Our target is RsmD, a 16S rRNA guanine methyltransferase from a Thermotogota bacterium. The site is an exposed strand and the helices beside it, where hydrophobic patches lie among charged side chains.

The target sequence: MCRGGLVLATLEITGGVFKGRNIRTVDDPRTRYTPSLVRKAVFDLFDVEDASFADVFAGSGVMGFEALSRGAREVMMVDISRRSVRAIIKNAELLGVKEKIKVMQIDFRKALELFGAEPPDFVFLDPPFNSGYVAEVIRLVERHHPFNRALILEASKHESSNIDTHINAEIRRYGDIWLWIFSQES

The starting binder, a 63-residue miniprotein: MSELERELLAAFAEALREMRPSSSARPELRASADGDLVIVSVYDLDDPDRPDTIYFYASSLRR

Modelled complex:
Amino acid sequence: MCRGGLVLATLEITGGVFKGRNIRTVDDPRTRYTPSLVRKAVFDLFDVEDASFADVFAGSGVMGFEALSRGAREVMMVDISRRSVRAIIKNAELLGVKEKIKVMQIDFRKALELFGAEPPDFVFLDPPFNSGYVAEVIRLVERHHPFNRALILEASKHESSNIDTHINAEIRRYGDIWLWIFSQES
Amino acid sequence: MSELERELLAAFAEALREMRPSSSARPELRASADGDLVIVSVYDLDDPDRPDTIYFYASSLRR
């Protein structure tokens, strides 16, 4: 039974020290969340131990909390929605990690520009599907280079297929979800 | 709030002011707290309903 007979959508942390712990979703039944398979795949690709991690379009903060569970040093959560901010703060209290987070209620464009000046090691972005933001994120990534080690952009197959540009990024495909991966070239 | 915390917040708020849309108006910084949670907002007179806000816990600044 979830939360004293109250029916809430919850998300389960899939690995690290919080594996099996549930966090609260944003109170909006239409909100989409990164599937557990995709979350596991991201953290199979990226070792976040002692790294800084930014969760842009954070929603409930699940990707940021997954990163903390796997040993990230600190997380920056970015979302314009007040509901998302409240959910993130509650979840940080529930998990006992409030000293390791900062929440930025700002536009993603401002966040990426700020990160260009002081880049996190890792950045994850999950804009709303079919929002038109994917192409804009890619332009901002190319302009600001807002990461030290890697940036991962989650996008629908449909929106990804409509991008008419030459991009120096690796693409990993998980059904209707594509990950655009920008990494530090050695 | 310690002097170091104030200096860090001022630097962050200044960076946000420089990134706001072109405006002759000077943005206003407001800070408050809810227990250990520190809340810092940057308001623009041209867009006062959409402040840029950062939330962090004061304990995170003590190293």

Residues numbered above 63 belong to the target, and all others mentioned are the binder's. Every structure, and every verdict on binding, is computed rather than measured.

## Trial 1

We begin with E18L, F56I and Y57D. E18 has no steady partner, F56 grazes the target's I101 and K102, and Y57 rests on K98 and I101. It would seem that these replacements leave predicted affinity far lower. No reliable pose emerges, possibly because aspartate cannot replace the ring's packing.

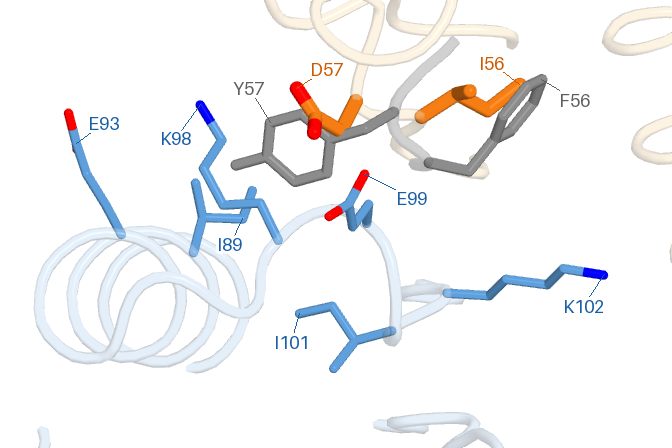
Y57D and F56I near K98, I101 and K102, with old side chains gray, new ones orange and target residues blue. Only one of the repeated predictions is pictured each time, with dashes for its possible hydrogen bonds; only those that persist from model to model count as bonds in the text.

## Trial 2

Next, E18L joins D52R and I54L. E18 is unengaged, D52 touches I106 and salt-bridges K110, and I54 lies against M104. Adding these should make binding tighter, and this becomes the parent sequence.

L18 now packs against M76 and K102, while E14 and R17 gain salt bridges to K102 and E118. L54 makes only light contact, and M19 leaves K110, E113 and L114. The gains plausibly outweigh putting R52 beside the like-charged K110.

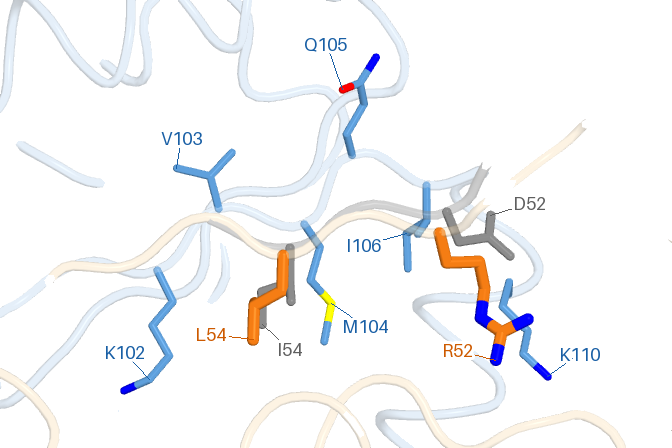
D52R and I54L beside M104, I106 and K110.

## Trial 3

Now take L18F, M19S and D36H. L18 touches M76 and K102, M19 covers M104 and I106, and D36 pairs with K98. This variant shows a large predicted loss in affinity. F18 shifts to M104, I106 and L114, but S19 and H36 hold nothing, so lost packing and a lost salt bridge are likely causes.

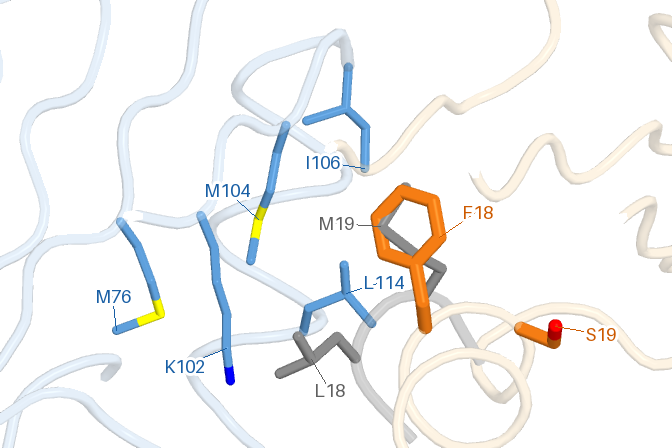
L18F and M19S with M76, M104 and I106.

## Trial 4

Here are L18K, T53Q and Y55W. L18 sits on M76 and K102, and T53 pairs backbones with Q105. Y55 does likewise with V103, packs against V85, I89 and V103, and hydrogen-bonds to Q105. The binding outlook is likely very negative. Docking becomes uncertain; tryptophan may fit poorly, or lysine may repel K102.

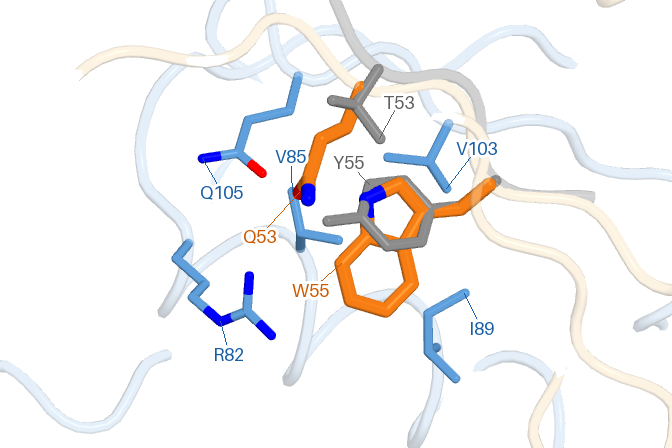
Y55W and T53Q near V85, V103 and Q105.

## Trial 5

Consider M19L, T53V and Y57F. M19 contacts M104 and I106, T53 bonds to Q105, and Y57 touches K98 and hydrogen-bonds to E93. When modeled, the complex is essentially unaffected. L19 retains M104, V53 keeps the backbone bond, and F57 meets I89, E93, K98 and I101. The hydroxyl at 57 appears dispensable.

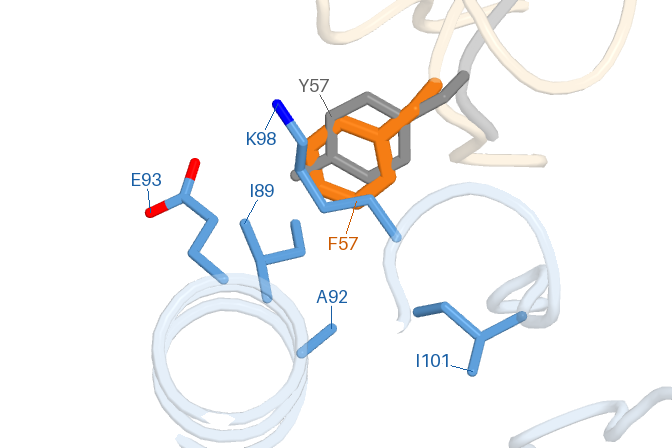
Y57F among I89, E93, K98 and I101.

## Trial 6

Y55D, Y57R and R63K replace the tyrosine on V85, I89 and V103, the tyrosine on E93 and K98, and an arginine brushing R73. Predicted affinity ends up far lower. No dependable pose remains, probably because two packing rings give way to charges.

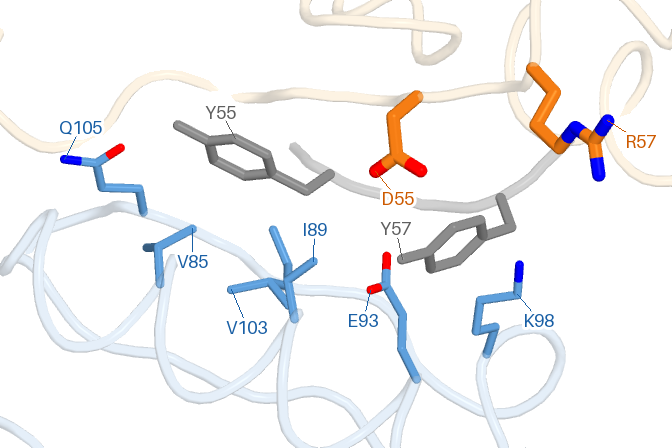
Y55D and Y57R, laid onto the earlier design's pose, near I89, K98 and V103.

## Trial 7

With L18F, L37M and F56M, we change residues touching M76 and K102, I89, and K102, respectively. Binding should be about the same. F18 moves to M104 and I106, M37 keeps I89, and M56 skims K102. Contacts gained and lost elsewhere may balance. This points suspicion in trial 3 toward M19S or D36H.

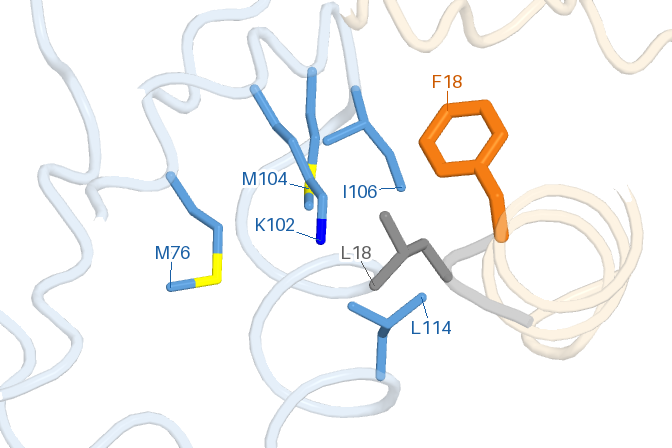
L18F with M76, K102, M104 and I106.

## Trial 8

Next come R17Y, Y55A and R63K. R17 salt-bridges E118, Y55 lies across V85, I89 and V103, and R63 grazes R73. The computed result is a large loss in affinity, with no trustworthy pose. Losing either the ring or the salt bridge could explain it.

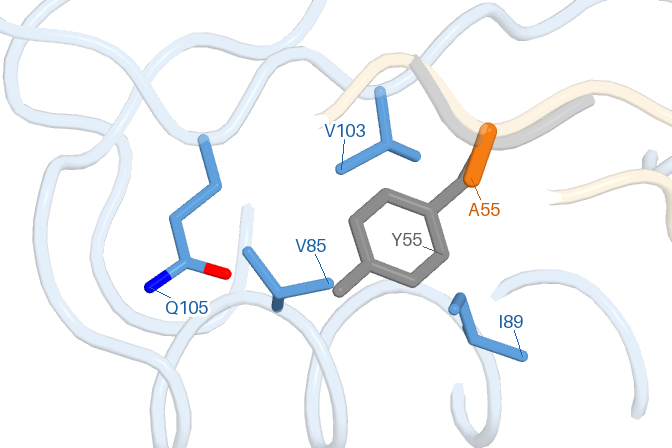
Y55A facing V85, I89, V103 and Q105.

## Trial 9

In R17V, S22D and L37M, the old residues pair with E118, brush K110 and pack against I89, respectively. The predicted outlook is strongly negative, and the binder finds no convincing placement. Since L37M was tolerated earlier, R17V or S22D seems the likelier cause.

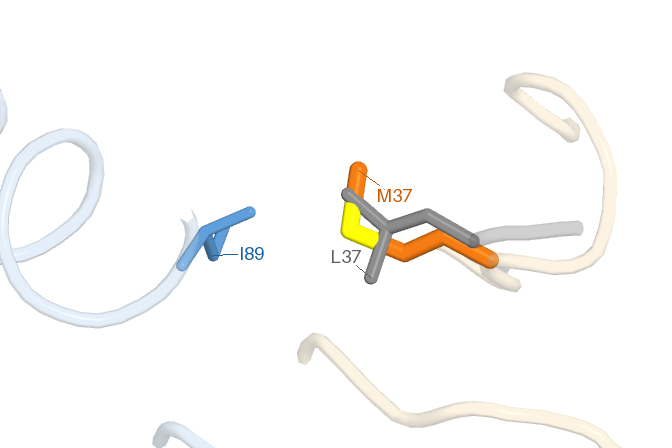
L37M beside I89.

## Trial 10

L8F, S23P and D44E alter three residues without steady target contacts. In the model, the complex is stabilized, and all three enter the parent sequence. The new side chains also stay off the target, while R20 gains A117 and L37 loses I89. These contacts offer no clear explanation.

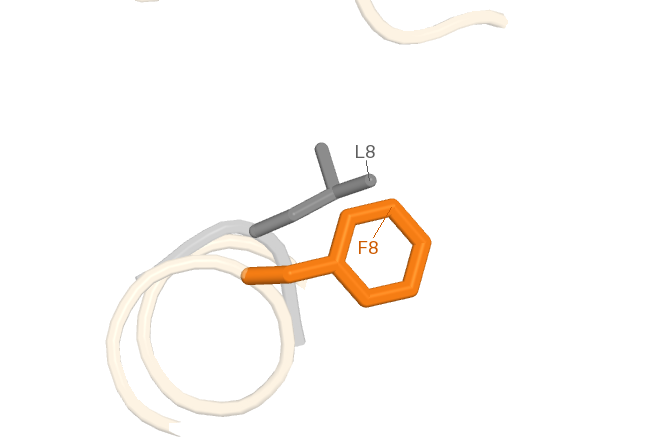
L8F, with no target residue close enough to draw.

## Trial 11

Now we try M19F, A31L and Y57S. M19 touches M104, A31 has no partner, and Y57 leans on K98. These seem to leave predicted affinity lower. F19 adds I106, L31 remains unengaged, and S57 touches K98 and E99. Serine's smaller surface may cost something, as may E14's new proximity to the acidic E74.

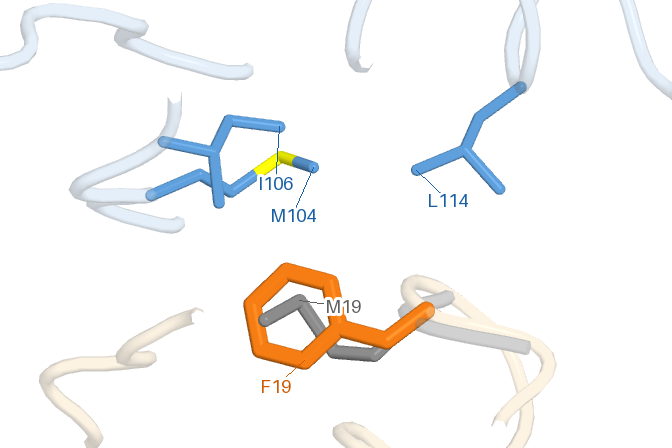
M19F with M104, I106 and L114.

## Trial 12

R17Y, R20M and Y57W replace the partners of E118, of L114 and A117, and of K98. Together they should make binding much weaker. Y17 touches E118 without a salt bridge, M20 disengages, and D36 loses K98. Although W57 reaches I89, A92, K98 and I101, broader packing apparently cannot compensate.

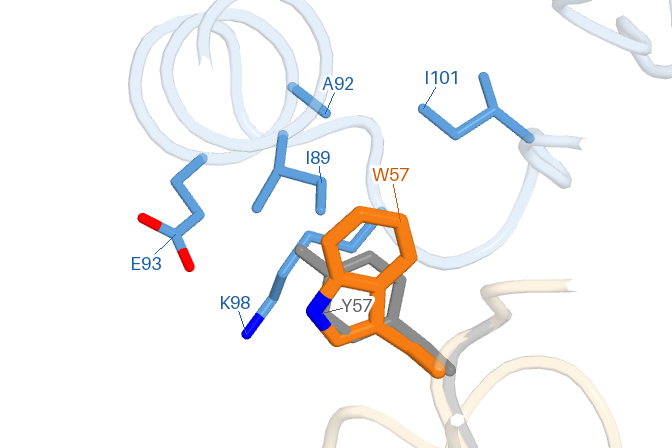
Y57W among I89, A92, K98 and I101.

## Trial 13

Take E14Y, R20N and T53D. E14 salt-bridges K102, R20 rests on L114 and A117, and T53 bonds to Q105. The variant shows a predicted loss in affinity. Y14 hydrogen-bonds to K102, N20 just reaches L114, and D53 preserves the backbone bond. Losing a charge pair and arginine's reach may both matter.

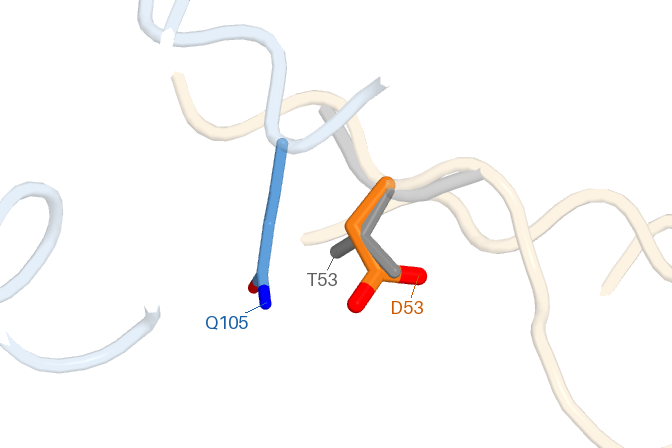
T53D beside Q105.

## Trial 14

Here we have P27V and F56V. P27 makes no steady target contact, and F56 lies against K102. The binding outlook is likely positive, and both join the parent sequence.

V27 stays off the target and V56 keeps K102. L37 regains I89, and Y57 hydrogen-bonds to its backbone, though R17 nears the like-charged K102. Valine favors strands, so both may steady the binder's sheet. Isoleucine does too, suggesting Y57D was the trouble in trial 1.

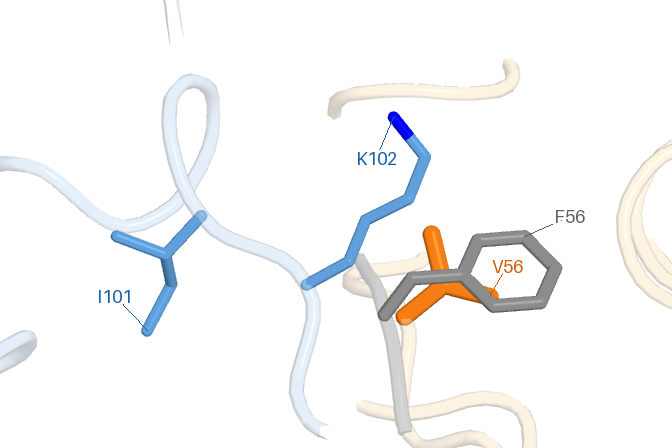
F56V near I101 and K102.

## Trial 15

Consider L18I, R20Y and S60A. L18 contacts M76 and K102, R20 contacts L114 and A117, and S60 contacts E99. The modeled complex is destabilized. Y20 and A60 keep those partners, but I18 only skims its neighbors, and packing by R17 and V56 is lost. Isoleucine's branching may fit less well here.

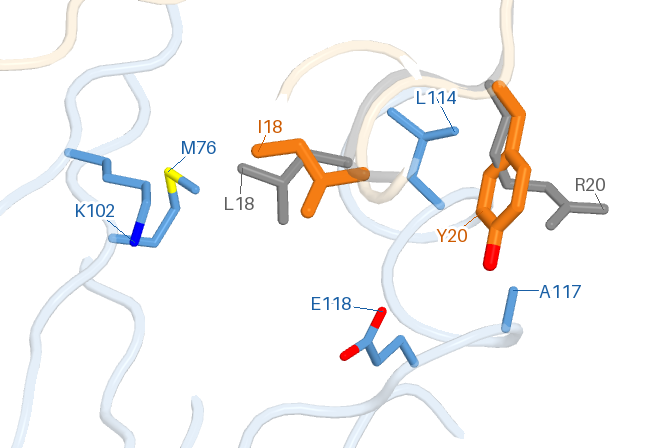
L18I and R20Y with M76, K102, L114 and A117.

## Trial 16

M19F, A58R and S59E change a residue on M104, one without contacts, and one grazing E99. Predicted affinity falls sharply, and no pose is credible. Glutamate might repel E99, or phenylalanine might crowd the interface.

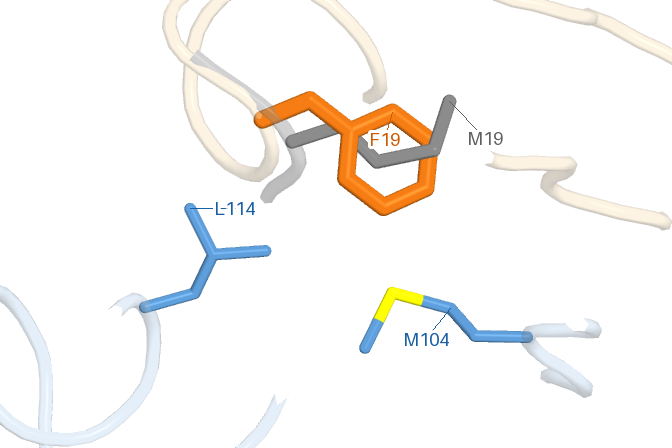
M19F, laid onto the earlier design's pose, near M104 and L114.

## Trial 17

M19F now accompanies R52L and L54V. M19 touches M104, R52 touches I106 and K110, and L54 brushes K102 through M104. Binding should be much weaker. L52 and V54 keep their neighbors, and F19 adds I106 and L114, but R17, L18 and R20 each lose packing. The ring may displace the binder's helix.

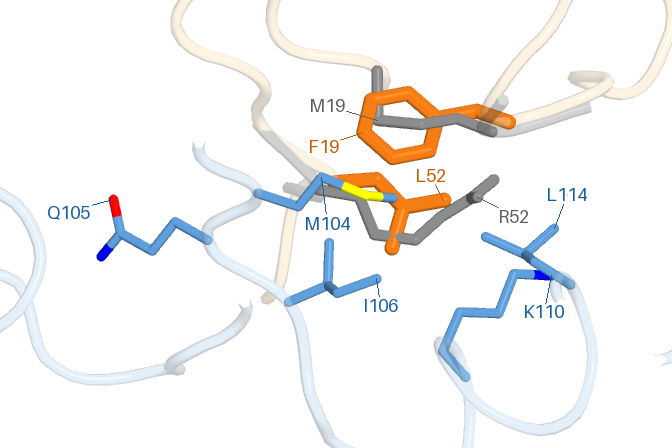
R52L and M19F near M104, I106, K110 and L114.

## Trial 18

L9R and S60L replace an unengaged leucine and the serine against E99. The prediction is no real change in affinity. R9 stays off the target, and L60 adds K102 while L18 loses it, perhaps an even trade.

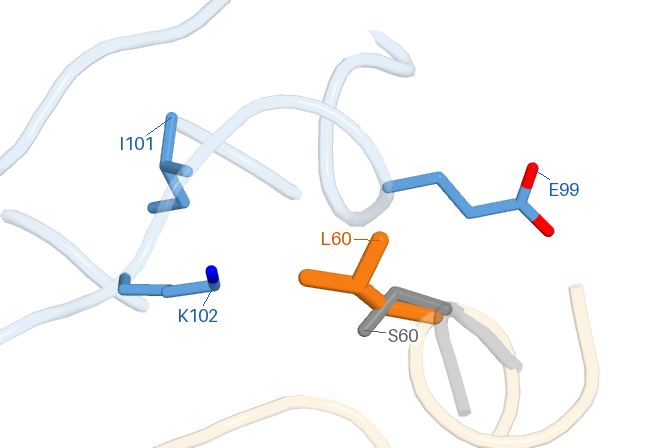
S60L beside E99, I101 and K102.

## What the target wants

The best design comes from trial 14 and carries L8F, E18L, S23P, P27V, D44E, D52R, I54L and F56V. It is predicted to bind far better than the start, with a confidently modeled interface.

Its sequence: MSELEREFLAAFAEALRLMRPSPSARVELRASADGDLVIVSVYELDDPDRPRTLYVYASSLRR

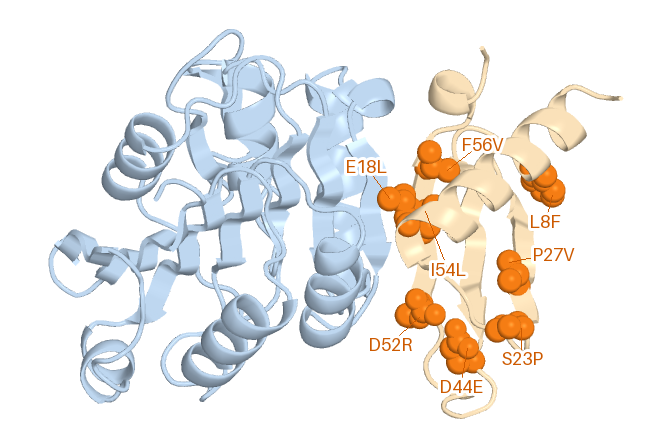
The whole final complex, with the target pale blue, the binder pale orange and side chains differing from the start as orange spheres.

Because replacements came in groups, preferences at single positions are inferences. The predictions favor a binder strand whose residues 53 and 55 pair backbones with the target's Q105 and V103. They favor tyrosine at 55, over V85 and V103, tyrosine or phenylalanine at 57, against K98 and I101, and valine between them.

On the binder's helix, they favor leucine at 18 for M76 and K102, with phenylalanine tolerated, and methionine or leucine at 19 for M104. Around that core, they favor E14 near K102, R17 paired with E118, D36 paired with K98, and R20 reaching L114 and A117.

The models argue against replacing Y55 or the arginines at 17 and 20, against charged or small residues at 57, and against serine or phenylalanine at 19. Larger rings at 19 and 57 touch more of the target, yet every variant carrying them is predicted to bind less well.